# Editing a nanobody against a FecR domain protein

The target is a FecR protein domain-containing protein from Pseudomonadota.

Target sequence: MLVAAMACVVAQPAMAEIGRIKNVTSGVEVIRDGRAIPARPGLKLEQGDVISTGTSGRVGITLADDSRMAMGPNSRITLDEFEYDRRRQTGRSVTSVNRGSLGVTSGNITRTGRDAMRVRTPTSTLGVRGTTFVVEVAE

Starting nanobody, numbered sequentially along the chain: DVQLQESGGGLVQAGGSLRLSCAASGSTSRLIIMGWWRQAPGKEREFVARISFYGYAKLADSVKGRFTISIDSAENTLALQMNRLKPEDTAVYYCFAVGDDTYWGQGTQVTVSS

Every structure and binding effect described here is a computer prediction, not a measurement.

## Round 1: Y54Q

The binder's Y54, in CDR2, rests against target R120. What happens when glutamine replaces the ring?

Result: Predicted affinity rises, and this design becomes the template for further edits. Q54 only grazes R120, so a slimmer polar side chain may suit this spot better than a ring.

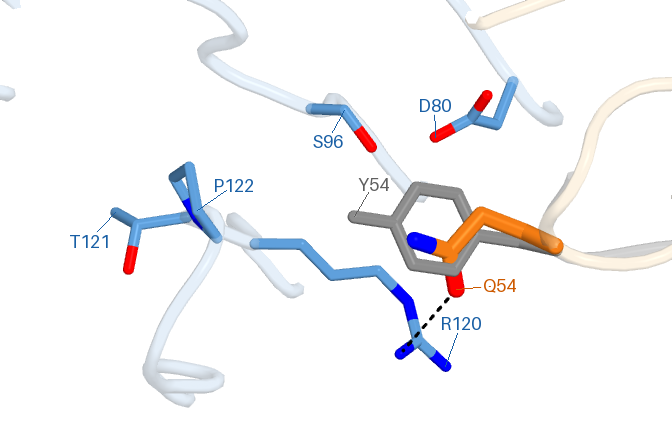
Y54Q near target D80, S96 and R120, with the old side chain gray, the new one orange and target residues blue. Throughout, dashed lines are the polar contacts of just the one model drawn; the description keeps to bonds found in a majority of the models.

## Round 2: F53Y

Binder F53, also in CDR2, has no stable contact with the target. Does adding a hydroxyl matter?

Result: Predicted affinity hardly moves, and the template keeps F53. Tyrosine finds no lasting partner either, which probably explains the indifference.

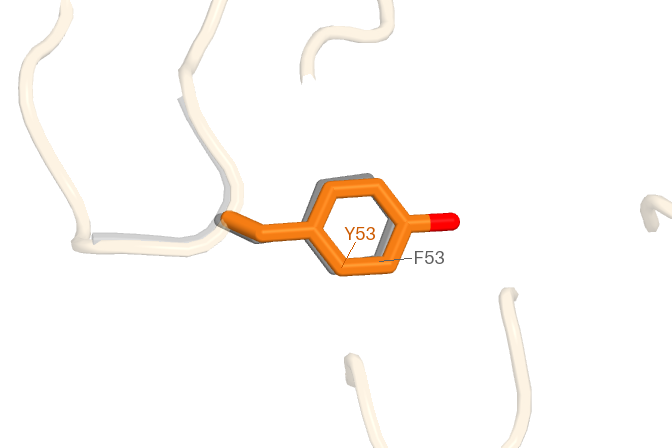
F53Y, with no target residue near enough to draw.

## Round 3: Q54S

The template's Q54 brushes target R120. What does shortening it to serine do?

Result: The edit is expected to reduce affinity and is dropped. S54 only skims target D80 and S96, although binder Y56 gains contact with target V94. Serine may be too short to engage this surface well.

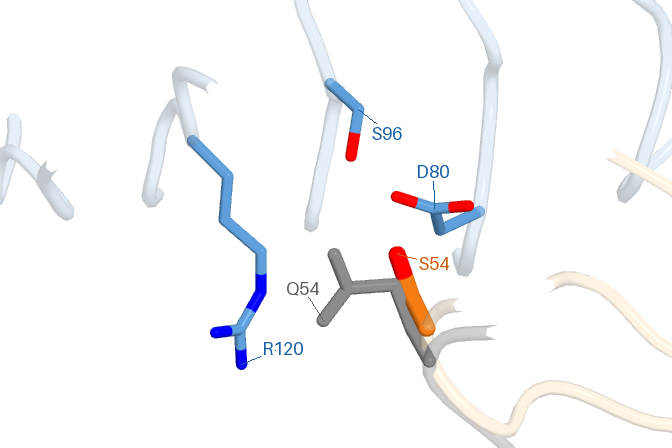
Q54S beside target D80, S96 and R120.

## Round 4: I32L

In CDR1, binder I32 sits against target V50 and N98. How does its isomer leucine compare?

Result: The design is far less likely to bind, by the model, and I32 stays. No reliable pose emerges to show why. Since size and hydrophobicity are preserved, the position of the branch may matter.

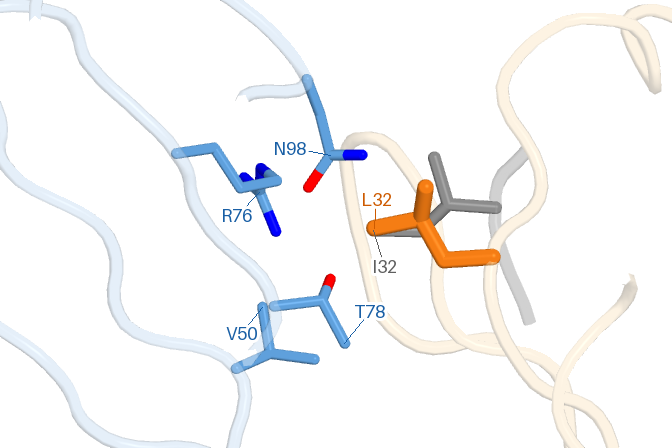
I32L with target V50, R76, T78 and N98.

## Round 5: I33M

Binder I33, next along CDR1, lightly touches target G48, V50 and T78. What follows from a flexible methionine?

Result: Predicted affinity increases, and M33 joins the template. It touches the same residues just as lightly, so the contacts leave the gain unexplained.

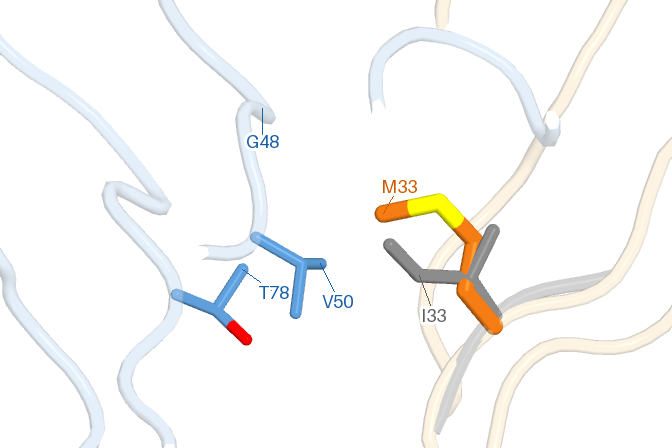
I33M near target G48, V50 and T78.

## Round 6: I32Y

Binder I32 still lies against target V50 and N98. How does an aromatic ring fare there?

Result: Predicted affinity falls sharply, and the edit is discarded. Y32 keeps both contacts and adds packing and a hydrogen bond with target R76. Extra contacts evidently need not help, and the ring may fit poorly.

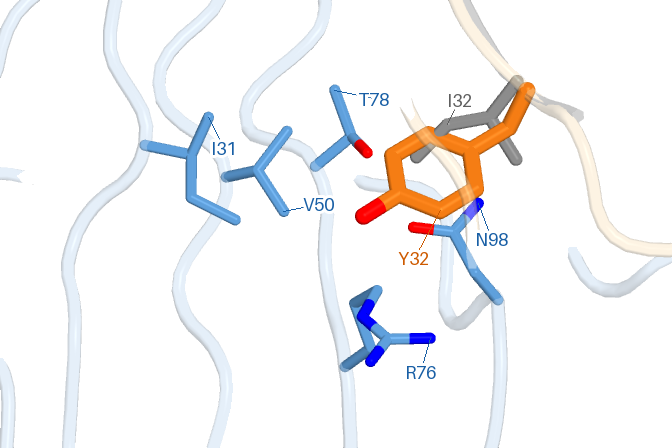
Y32 in place of I32, among target V50, R76 and N98.

## Round 7: D100K

In CDR3, binder D100 forms salt bridges with target R76 and R99. What does reversing its charge do?

Result: Predicted affinity is about the same, and D100 remains. K100 loses the bridges and merely grazes R76, suggesting that they contribute little overall, perhaps because water competes for the charges.

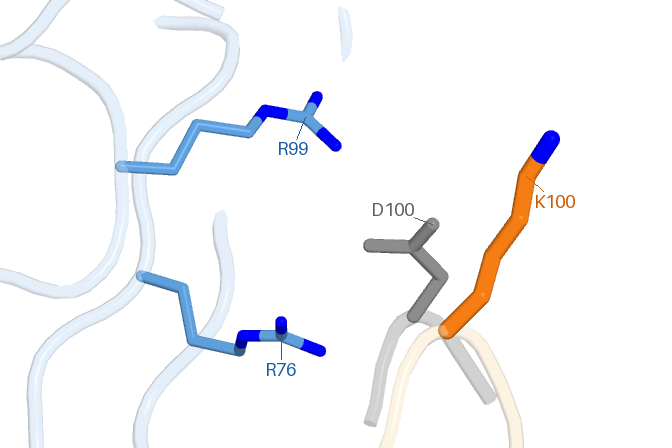
D100K beside target R76 and R99.

## Round 8: R50E

Binder R50, in CDR2, makes a salt bridge with target D33 and a hydrogen bond to the backbone of target Q47. What about a charge reversal here?

Result: This edit is expected to reduce affinity greatly and is not kept. The model cannot place the variant with confidence. Glutamate would presumably lose both interactions and repel D33.

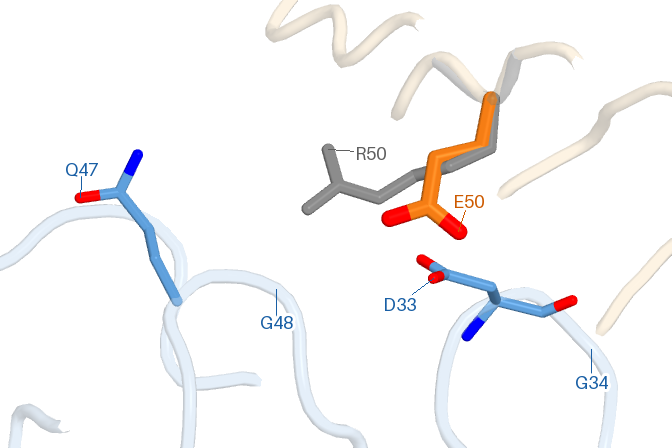
R50E laid onto the earlier design's pose, near target D33 and Q47.

## Round 9: D100Y

What if binder D100, paired with target R76 and R99, becomes tyrosine?

Result: Predicted affinity decreases, so the template stands. Y100 makes a backbone hydrogen bond with R76 and hydrogen-bonds to target E139, which binder R30 now also contacts. Lysine gave up the salt bridges without apparent cost, so the ring's bulk is a likelier cause than their loss.

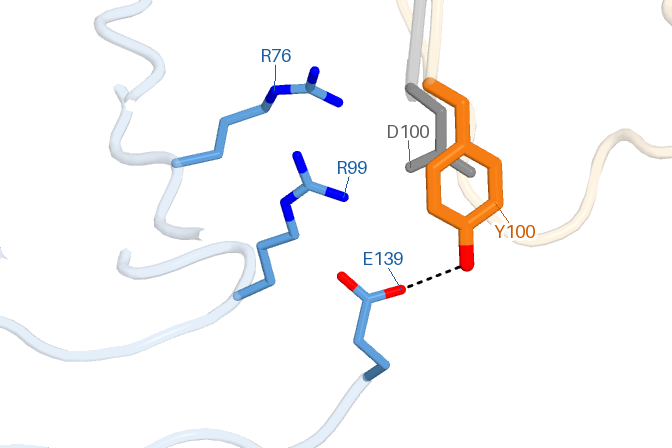
D100Y with target R76, R99 and E139.

## Round 10: Y56R

The binder's Y56, in CDR2, lies against target D80 and E81. How does arginine do beside these acids?

Result: Predicted affinity drops steeply, and Y56 is retained. R56 forms a salt bridge with E81 but loses the D80 contact and approaches the positive target R92. Lost ring packing and repulsion probably outweigh the new pair.

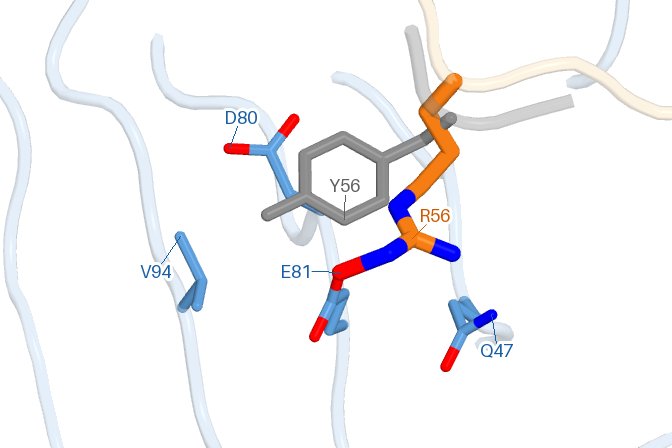
Y56R near target D80, E81 and V94.

## Round 11: Q54N

In the current template, binder Q54 hydrogen-bonds to target R120. What changes with a shorter amide?

Result: The design is about as likely to bind, by the model, and Q54 stays. N54 hydrogen-bonds to target D80 and S96 instead, apparently an even trade.

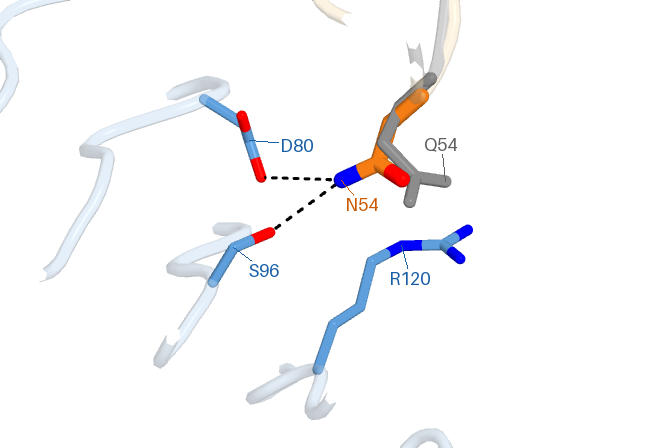
Q54N among target D80, S96 and R120.

## Round 12: T102L

Binder T102, in CDR3, rests on target G34. What does a larger, nonpolar leucine bring?

Result: Predicted affinity falls, and the edit is set aside. L102 touches G34 too and finds no new partner. A purely hydrophobic side chain may be ill suited to this spot.

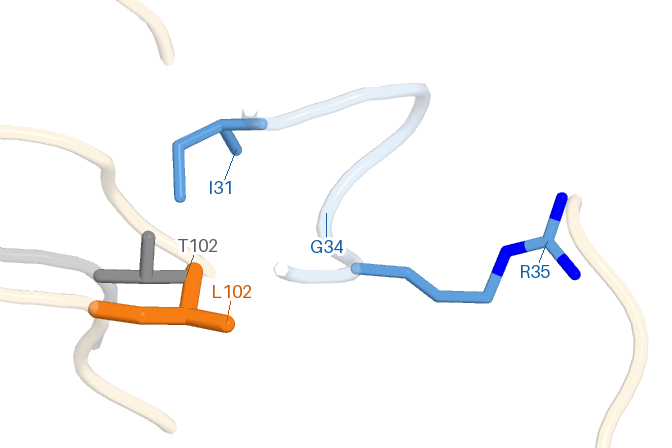
T102L beside target I31, G34 and R35.

## Round 13: I32K

What happens when lysine replaces binder I32 against target V50 and N98?

Result: Predicted affinity decreases greatly, so I32 remains. The pose shifts, with K32 forming a salt bridge to target D80 and a hydrogen bond to target S96. Other contacts appear, but binder Q54 loses its bond to target R120 and binder Y56 leaves D80. The new pairings seemingly cannot replace isoleucine's fit.

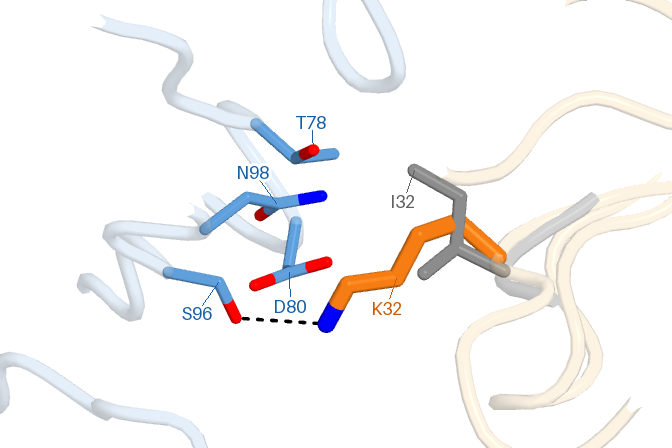
I32K near target D80, S96 and N98, with the old binder laid onto the new pose.

## Round 14: R50L

Binder R50 holds target D33 and the Q47 backbone. How does an uncharged leucine compare?

Result: By the model, binding becomes much less likely, and R50 stays. There is no trustworthy pose. Leucine cannot repel D33, so losing arginine's polar interactions may be damaging enough.

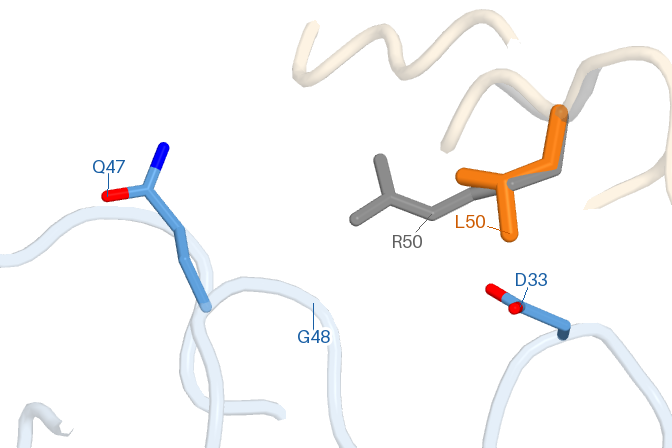
R50L with target D33, Q47 and G48.

## Round 15: R50T

And if a small, polar threonine takes binder R50's place by target D33 and Q47?

Result: A large fall in affinity is predicted, and the template is unchanged. T50 scarcely reaches D33, while binder K58 stops packing against that residue and gains a salt bridge with target E46. Position 50 appears to need length and positive charge.

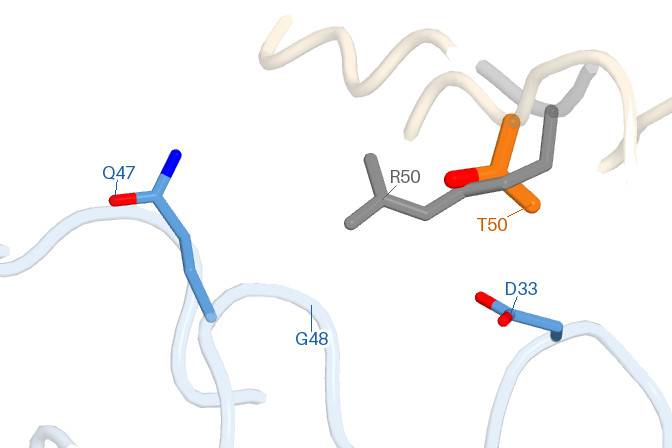
R50T near target D33, Q47 and G48.

## Round 16: T102R

Binder T102 sits against target G34. What does a long, positive arginine do there?

Result: The edit is expected to enhance affinity and enters the template. R102 forms a salt bridge with target E29 and lies against target I31. It probably benefits from both its charged tip and its hydrocarbon stem, reaching partners that threonine and leucine miss.

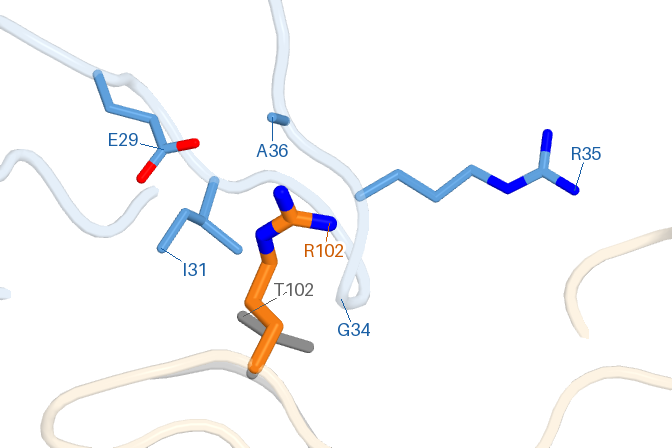
T102R with target E29, I31 and G34.

## Round 17: K58N

Binder K58, in CDR2, both packs against target D33 and forms a salt bridge with it. What does a neutral asparagine do?

Result: Predicted affinity falls a long way, and K58 is kept. N58 only brushes target M15 and Q47. Binder W37 and R50 now pack against D33, but that apparently cannot make up for the lost lysine.

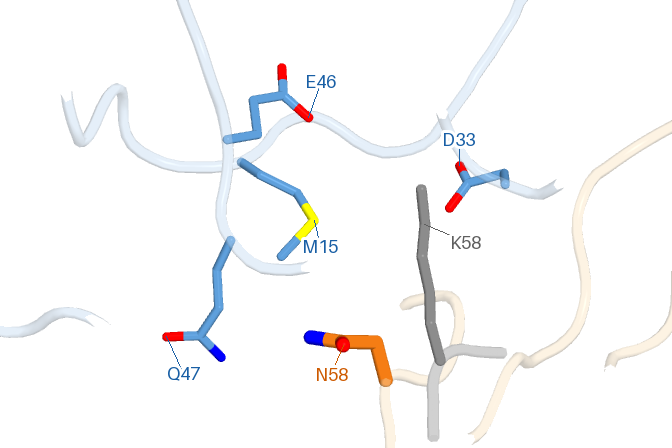
K58N near target M15, D33, E46 and Q47.

## The best design

The final template carries I33M, Y54Q and T102R. Its modelled interface is confident, and its predicted affinity is far above that of the start.

Final sequence: DVQLQESGGGLVQAGGSLRLSCAASGSTSRLIMMGWWRQAPGKEREFVARISFQGYAKLADSVKGRFTISIDSAENTLALQMNRLKPEDTAVYYCFAVGDDRYWGQGTQVTVSS

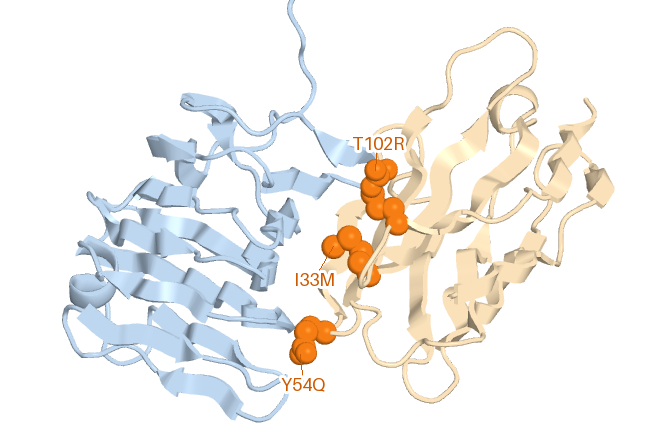
The final complex, with the target pale blue, the binder pale orange and the side chains changed from the start as orange spheres.

## What this target wants

The predictions favor long, positive side chains around the target's D33 loop, supplied by binder R50 and K58. Binder W37, F47, F96 and V98 contact the same stretch of the target, and binder G99 bonds to target R76 through its backbone, though none of these is tested.

They also favor two shapes: isoleucine at binder position 32, against target V50 and N98, and tyrosine at 56, against target D80 and E81. Elsewhere on the binder, they prefer arginine at 102 to reach target E29, methionine at 33 and an amide at 54. Position 53 tolerates tyrosine, and 100 tolerates lysine.

By the model, the things to avoid are removing either positive partner of D33, serine at 54, tyrosine at 100 and leucine at 102. Trading the fit at 32 or 56 for a new hydrogen bond or salt bridge is also expected to cost much more affinity than it brings.